# Designing a minibinder for a Thiothrix YD repeat-containing protein

Target sequence: MSIGYAVQKGTLIYIYDHNGKQITSVSAPGRWPEDGLKGFSPNAINVQKGTLIYHYDETGHMIGRPLPAQQPTHANHQTKHLLSA

Starting binder: SSLPYYQLTFRIDGVTMVIPANLSAEELARMFARAVVNVFLSEGVDVRSVSERTIRRIAERADRIARRQGHPYASLARVVARELRRELRKAQ

Predicted structure:
């Protein structure tokens, strides 16, 4: 079953198939404006929490290790000096 | 990469919706409208009470957001409003 679209309301991310039927939901509390649902592939949603991107499959289980976010974040402001030189 | 597919991200009234960008305006509007109505239902909103002003505001926001993300569609606001009205009627 592949992911058709995803919707975040508050701390919950709802995962839907291509027909709009809900497959599951994932809890994704966040602290910063950039936190939360960022995208998806056919088999996983991408969720930012702080400096890391987490991946959850369509049943809500975390896949692999979280990866670094590719852009500066509020949680990573201490390293911003590297970007302006 | 955290963005392996072309996708649109809509942030409207505290809700984030991620929807594929490689759809026709009608397919996108239908999927978006279903997502919006599902949120209304999950929050216990009486779908009969959703005003025409709210429908147009959401549709205009979706159109502006799609344009900002490089995916302008002709008449997207009109198509989204039409699909929202249709989905709201179905939910009654």
């Amino acid at each position: 079953m592949s992911i058709g679209y995803a919707v975040q309301k508050g701390t919950l991310i709802y995962i839907y198939d291509h027909n709009g039927k809900q497959i599951t939901s994932v809890s994704a509390p966040g602290r910063w404006p950039e936190d939360g649902l960022k995208g998806f592939s056919p088999n996983a949603i991408n969720v930012q929490k702080g400096t890391l991107i987490y991946h959850y499959d369509e049943t809500g289980h975390m896949i692999g290790r979280p990866l670094p976010a590719q852009q500066p974040t509020h949680a990573n402001h201490q390293t911003k000096h590297l970007l302006s030189a | 990469s955290s963005l392996p597919y072309y996708q649109l991200t809509f942030r409207i009234d505290g809700v984030t919706m991620v929807i594929p960008a490689n759809l026709s305006a009608e397919e996108l509007a239908r999927m978006f409208a279903r997502a919006v109505v599902n949120v209304f239902l999950s929050e216990g909103v009486d779908v009969r009470s959703v005003s025409e002003r709210t429908i147009r505001r959401i549709a205009e926001r979706a159109d502006r957001i799609a344009r900002r993300q490089g995916h302008p569609y002709a008449s997207l606001a009109r198509v989204v409003a039409r699909e929202l009205r249709r989905e709201l009627r179905k939910a009654q």

All structures and changes in binding here come from prediction, not experiment.

## 1. Position 42

What does S to R at position 42, in the binder's first helix, do?

Result: The mutant is a better predicted binder and becomes the current lead. S42 has no lasting contact, whereas the long arginine lies against target Y14 and hydrogen-bonds to target Q22. These gains appear to outweigh the loss of a salt bridge between binder E43 and target K9.

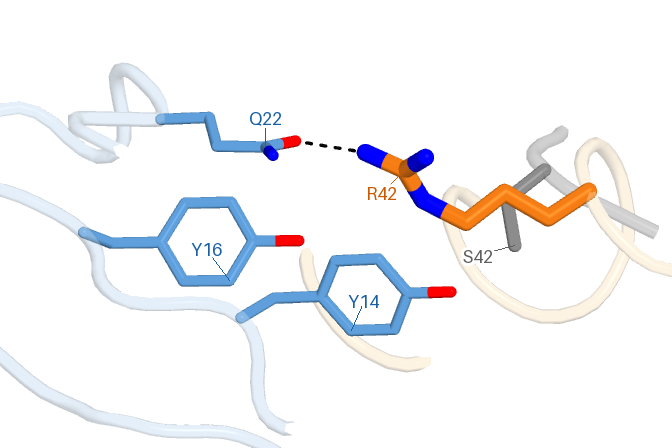
S to R at position 42 beside target Y14, Y16 and Q22, with the old side chain gray, the new one orange and target residues blue. Each close-up shows one of several predicted models, with close polar atoms joined by dashes; some don't hold up in repeat predictions, and the text doesn't count them.

## 2. Positions 39 and 60

What follows from V to T at position 39 in the first helix, with E to R at position 60 in the second?

Result: This is a better predicted binder, and both mutations carry forward. Like valine, T39 only grazes target V7, and neither residue at 60 keeps contact with the target. The binder shifts and its Y5 settles against target F40, but the contacts do not reveal which mutation helps.

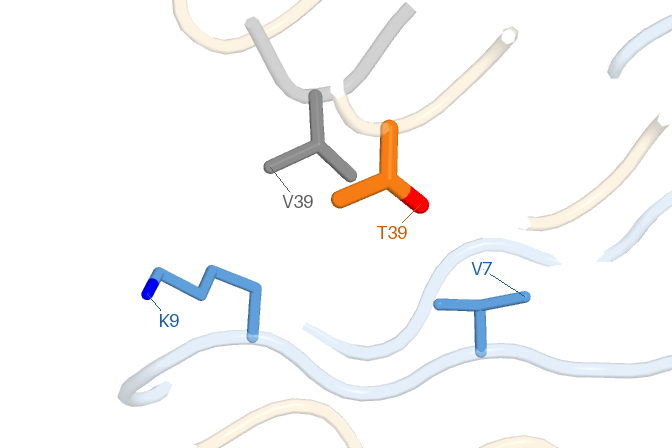
V to T at position 39, near target V7 and K9.

## 3. Position 35

How does A to V at position 35, in the first helix, fare?

Result: It gives a far poorer predicted binder. Alanine rests on target Y5, and valine reaches V7 too. However, the binder moves, and its N38 loses contact with target Y16 and hydrogen bonds to target Y5 and the G20 backbone. The branched side chain may be too bulky here.

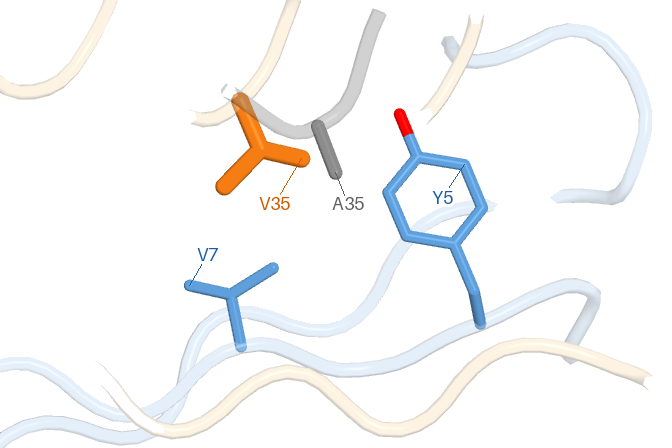
A to V at position 35, with target Y5 and V7.

## 4. Positions 16 and 42

What about T to H at position 16, in the second strand, with R to G at position 42?

Result: The mutant is a far poorer predicted binder, with no reliable placement on the target. In the current lead, T16 pairs backbones with target Q8, while R42 lies on target Y14 and hydrogen-bonds to Y16 and Q22. Glycine has no side chain to do this and tends to destabilize helices, though histidine may share the blame.

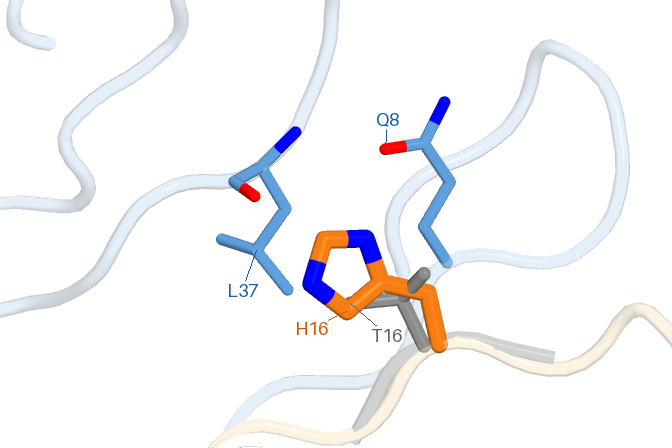
T to H at position 16, with target Q8 and L37.

## 5. Positions 19 and 39

What happens with I to M at position 19, in the second strand, and T to I at position 39?

Result: A better predicted binder emerges and becomes the current lead. I19 only brushes target Y5, but flexible methionine packs against it. I39 covers target V7 and Y14, where threonine hardly reaches V7. Either hydrophobic gain could offset what is lost: binder A35's packing on target Y5, and binder N38's contacts with target Y5 and Y16.

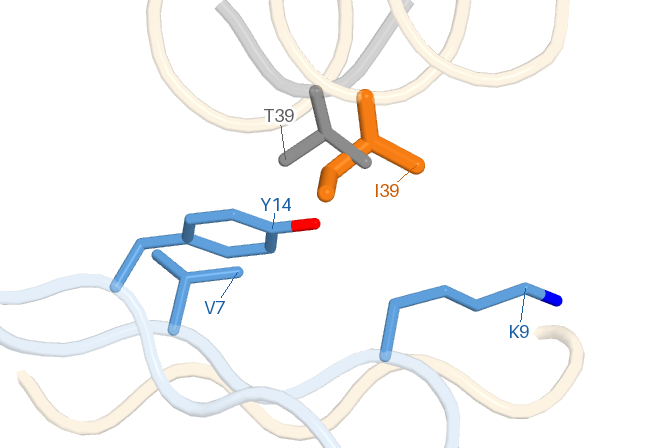
T to I at position 39, among target V7, K9 and Y14.

## 6. Positions 13 and 34

What is the effect of D to T at position 13, in a loop, with R to M at position 34, in the first helix?

Result: The pair makes a far poorer predicted binder. Position 13 skims target K9 either way. M34 rests against target N19 and G20 but cannot make arginine's hydrogen bond to the N19 backbone, and binder I39 leaves target Y14. Methionine may suit this polar loop badly, but its effect is not isolated.

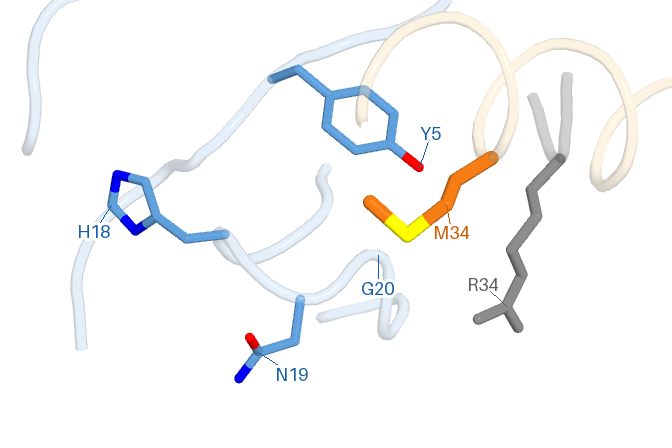
R to M at position 34, near target Y5, H18, N19 and G20.

## 7. Positions 5 and 31

How do Y to T at position 5, in a loop, and M to Y at position 31, in the first helix, fare together?

Result: The mutant is a poorer predicted binder. Binder T5 loses tyrosine's light touch on target F40. Y31 keeps methionine's packing on target Y5 and adds a hydrogen bond to the target's H18 backbone. These contacts do not readily explain the decline.

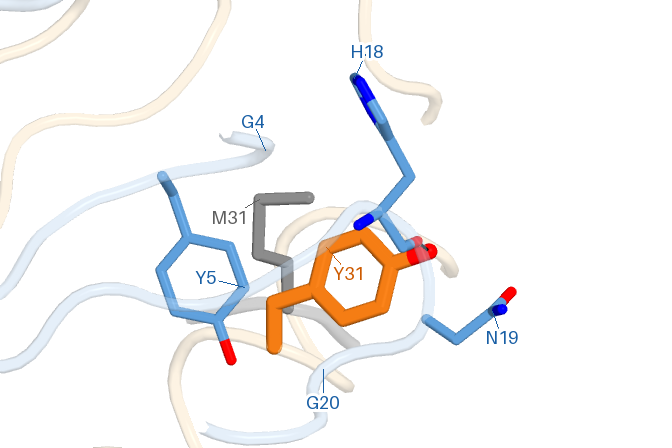
M to Y at position 31, with target G4, Y5, H18, N19 and G20.

## 8. Positions 13 and 39

What comes of D to A at position 13 with I to V at position 39?

Result: This one is a poorer predicted binder than the current lead. Position 13 remains at the fringe of target K9. Valine, one carbon shorter than isoleucine, loses target Y14 and scarcely meets V7. Shorter reach is a plausible cause, although removing D13 could also matter.

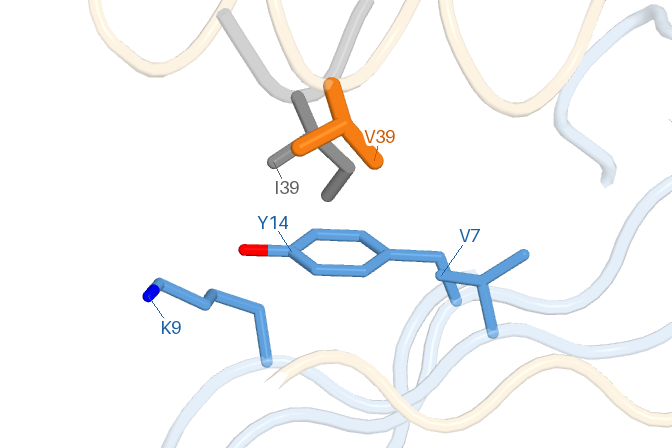
I to V at position 39, with target V7, K9 and Y14.

## 9. Position 18

What does V to Y at position 18, in the second strand, do?

Result: It yields a far poorer predicted binder. V18 nestles against target L37, G39 and F40. Tyrosine keeps the backbone hydrogen bond to target A6 and packs against A6 and L37, but gives up G39 and F40. The binder shifts and its Q7 loses a hydrogen bond to the target's F40 backbone, suggesting that the ring is too large.

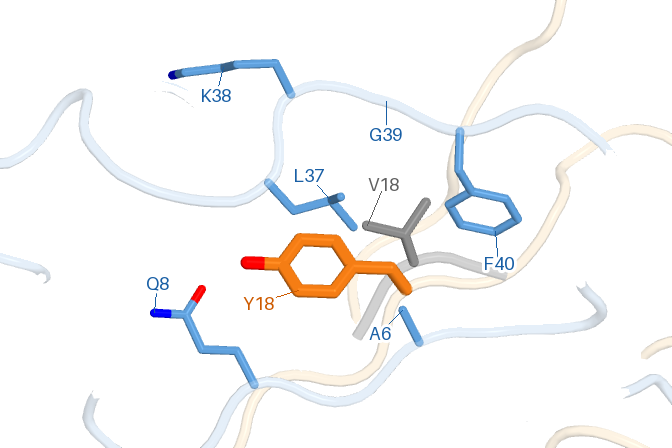
V to Y at position 18, among target A6, Q8, L37, G39 and F40.

## 10. Position 35

How does A to V at position 35 behave now that the current lead has M19 and I39?

Result: The mutant is again a far poorer predicted binder. Valine presses on target Y5 and V7, which alanine only grazes here, while binder I39 trades target V7 and Y14 for K9. On both backgrounds, extra bulk seems to disturb neighboring helix contacts.

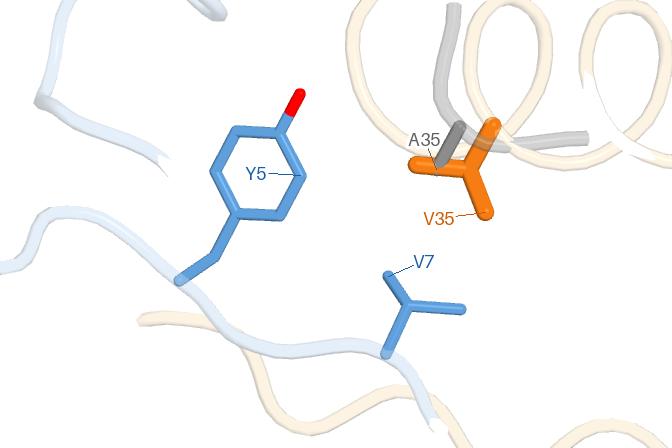
A to V at position 35, beside target Y5 and V7.

## 11. Position 34

What happens with R to Q at position 34?

Result: The mutant is a comparable predicted binder, and the current lead keeps R34. Glutamine loses the hydrogen bond to the target's N19 backbone and only brushes target Y5, N19 and G20. That bond therefore seems dispensable, and its loss alone is unlikely to explain mutant 6.

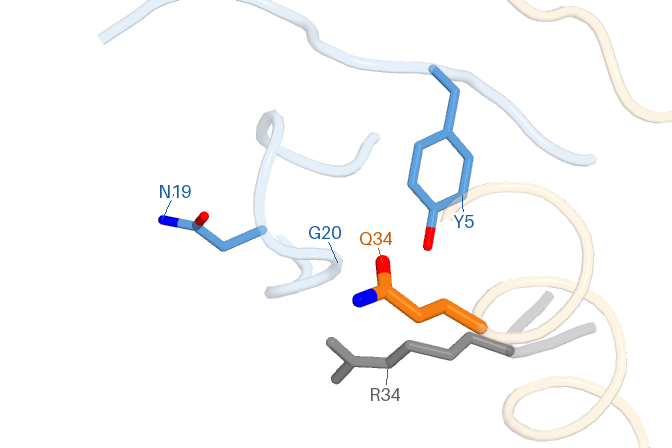
R to Q at position 34, near target Y5, N19 and G20.

## 12. Positions 19 and 42

What follows from M to F at position 19 with R to A at position 42?

Result: Together they give a poorer predicted binder. F19 lies against target Y5, as methionine does, but A42 loses arginine's contacts with target Y14 and Q22. Mutant 1 makes the missing arginine the likelier cause, without clearing phenylalanine.

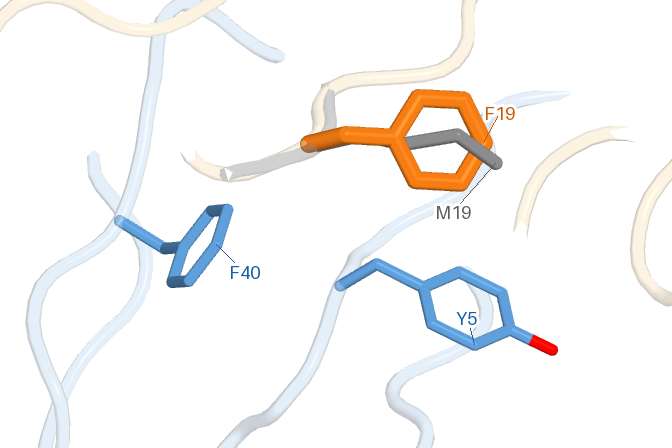
M to F at position 19, with target Y5 and F40.

## 13. Positions 7 and 43

What about Q to D at position 7, in the first strand, with E to Q at position 43, in the first helix?

Result: The mutant is a far poorer predicted binder. D7 still meets target F40 but loses the hydrogen bond to its backbone. Uncharged Q43 only grazes target K9, where glutamate packs against it. The binder shifts and its I39 leaves target Y14; either mutation could be responsible.

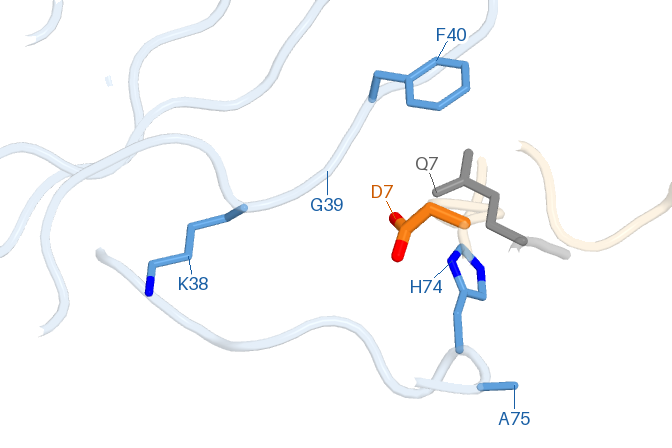
Q to D at position 7 near target K38, G39 and F40, with the old binder overlaid on the new pose.

## 14. Position 7

How does Q to V at position 7 fare alone?

Result: A poorer predicted binder comes out. Valine keeps the packing on target F40, but its side chain cannot hydrogen-bond to the backbone. Binder I39 also loses target Y14, while binder Y5 gains target S41 and P42. Aspartate loses the same hydrogen bond, so glutamine's long, polar side chain probably matters.

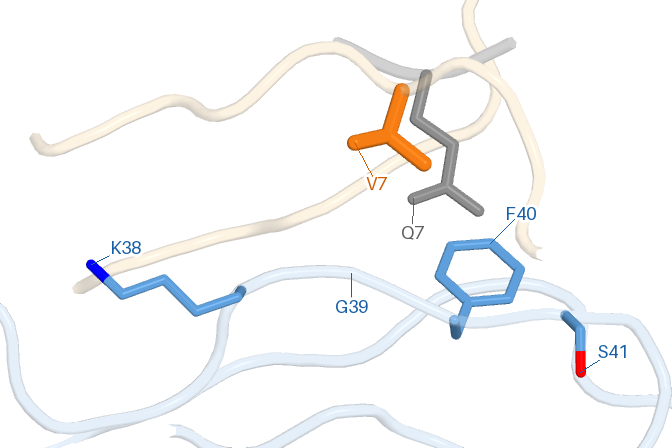
Q to V at position 7, with target K38, G39, F40 and S41.

## 15. Positions 18 and 39

What is the effect of V to W at position 18 with I to T at position 39?

Result: This is a far poorer predicted binder. W18 keeps the backbone bond to target A6 and spreads across A6, Q8, L37 and F40, but loses G39. T39 gives up target Y14 and most contact with V7. Crowding at 18 would agree with mutant 9, though both mutations may contribute.

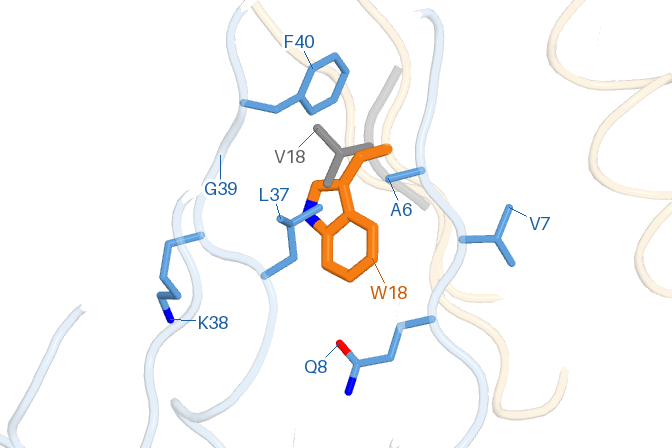
V to W at position 18, among target A6, Q8, L37, G39 and F40.

## 16. Positions 11 and 35

What comes of R to V at position 11, in the first strand, with A to R at position 35?

Result: They produce a far poorer predicted binder, whose position on the target is uncertain. In the current lead, R11 only skims target P33, and A35 sits lightly by target Y5 and V7. Since even valine seems too big at 35, arginine there is the main suspect, though it is not tested alone.

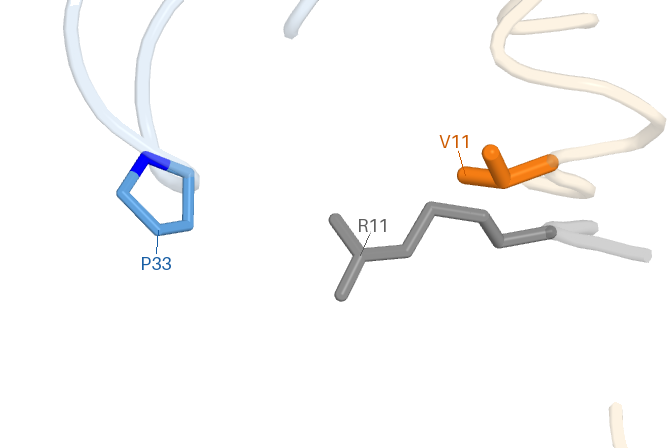
R to V at position 11 near target P33, with the mutant overlaid on the earlier design's pose.

## 17. Positions 15 and 39

What happens with V to I at position 15, in the second strand, and I to Q at position 39?

Result: The mutant is neither a better nor a poorer predicted binder to any clear degree, so the current lead stays. Both residues at 15 graze target V7, Q8 and K9. Q39 replaces isoleucine's packing with light contact on target V7, K9 and Y14. Position 39 may tolerate a longer polar side chain, unless I15 hides a cost.

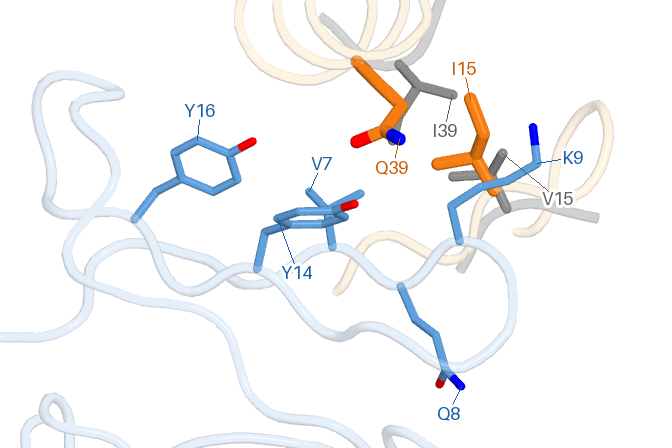
I to Q at position 39 and V to I at position 15, with target V7, Q8, K9, Y14 and Y16.

## The best design

Mutant 5 is the best overall and a far better predicted binder than the start, with a confidently modelled interface. It carries I to M at position 19, V to I at position 39, S to R at position 42 and E to R at position 60.

Final binder: SSLPYYQLTFRIDGVTMVMPANLSAEELARMFARAVVNIFLREGVDVRSVSERTIRRIARRADRIARRQGHPYASLARVVARELRRELRKAQ

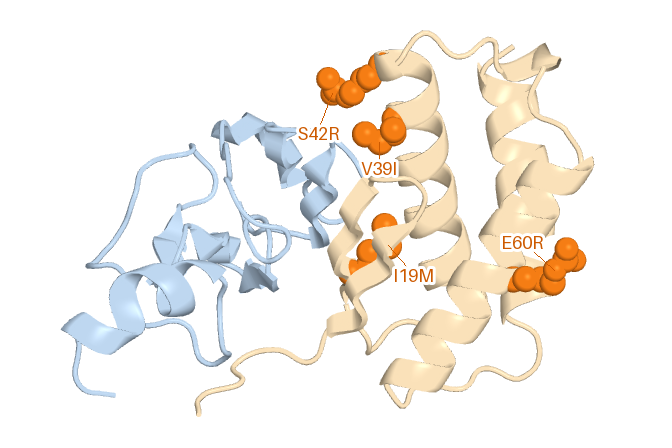
The final complex, with the target pale blue, the binder pale orange and side chains that differ from the start as orange spheres.

## What this target wants

The predictions favor a binder strand that pairs with the target's, through backbone hydrogen bonds from binder T16 and V18 to target Q8 and A6. Compact, hydrophobic V18 fits against target L37, G39 and F40, and binder Q7 supplies a polar side chain long enough to bond to the F40 backbone. Binder M17 covers target V7, M19 and M31 cover target Y5, and P20 rests on target F40, though none of these is tested alone.

Along the first helix, the predictions favor small alanine at 35 and arginine at 42, reaching target Y14 and Q22. Position 39 appears to benefit from reach toward target V7 and Y14, with isoleucine packing most fully and glutamine possibly tolerated. Position 34 accepts arginine or glutamine, and binder E43 lies against target K9.

The predictions argue against large aromatics at 18, added bulk at 35 and short side chains at 7 or 42. A new contact seems to help little when it displaces those around it.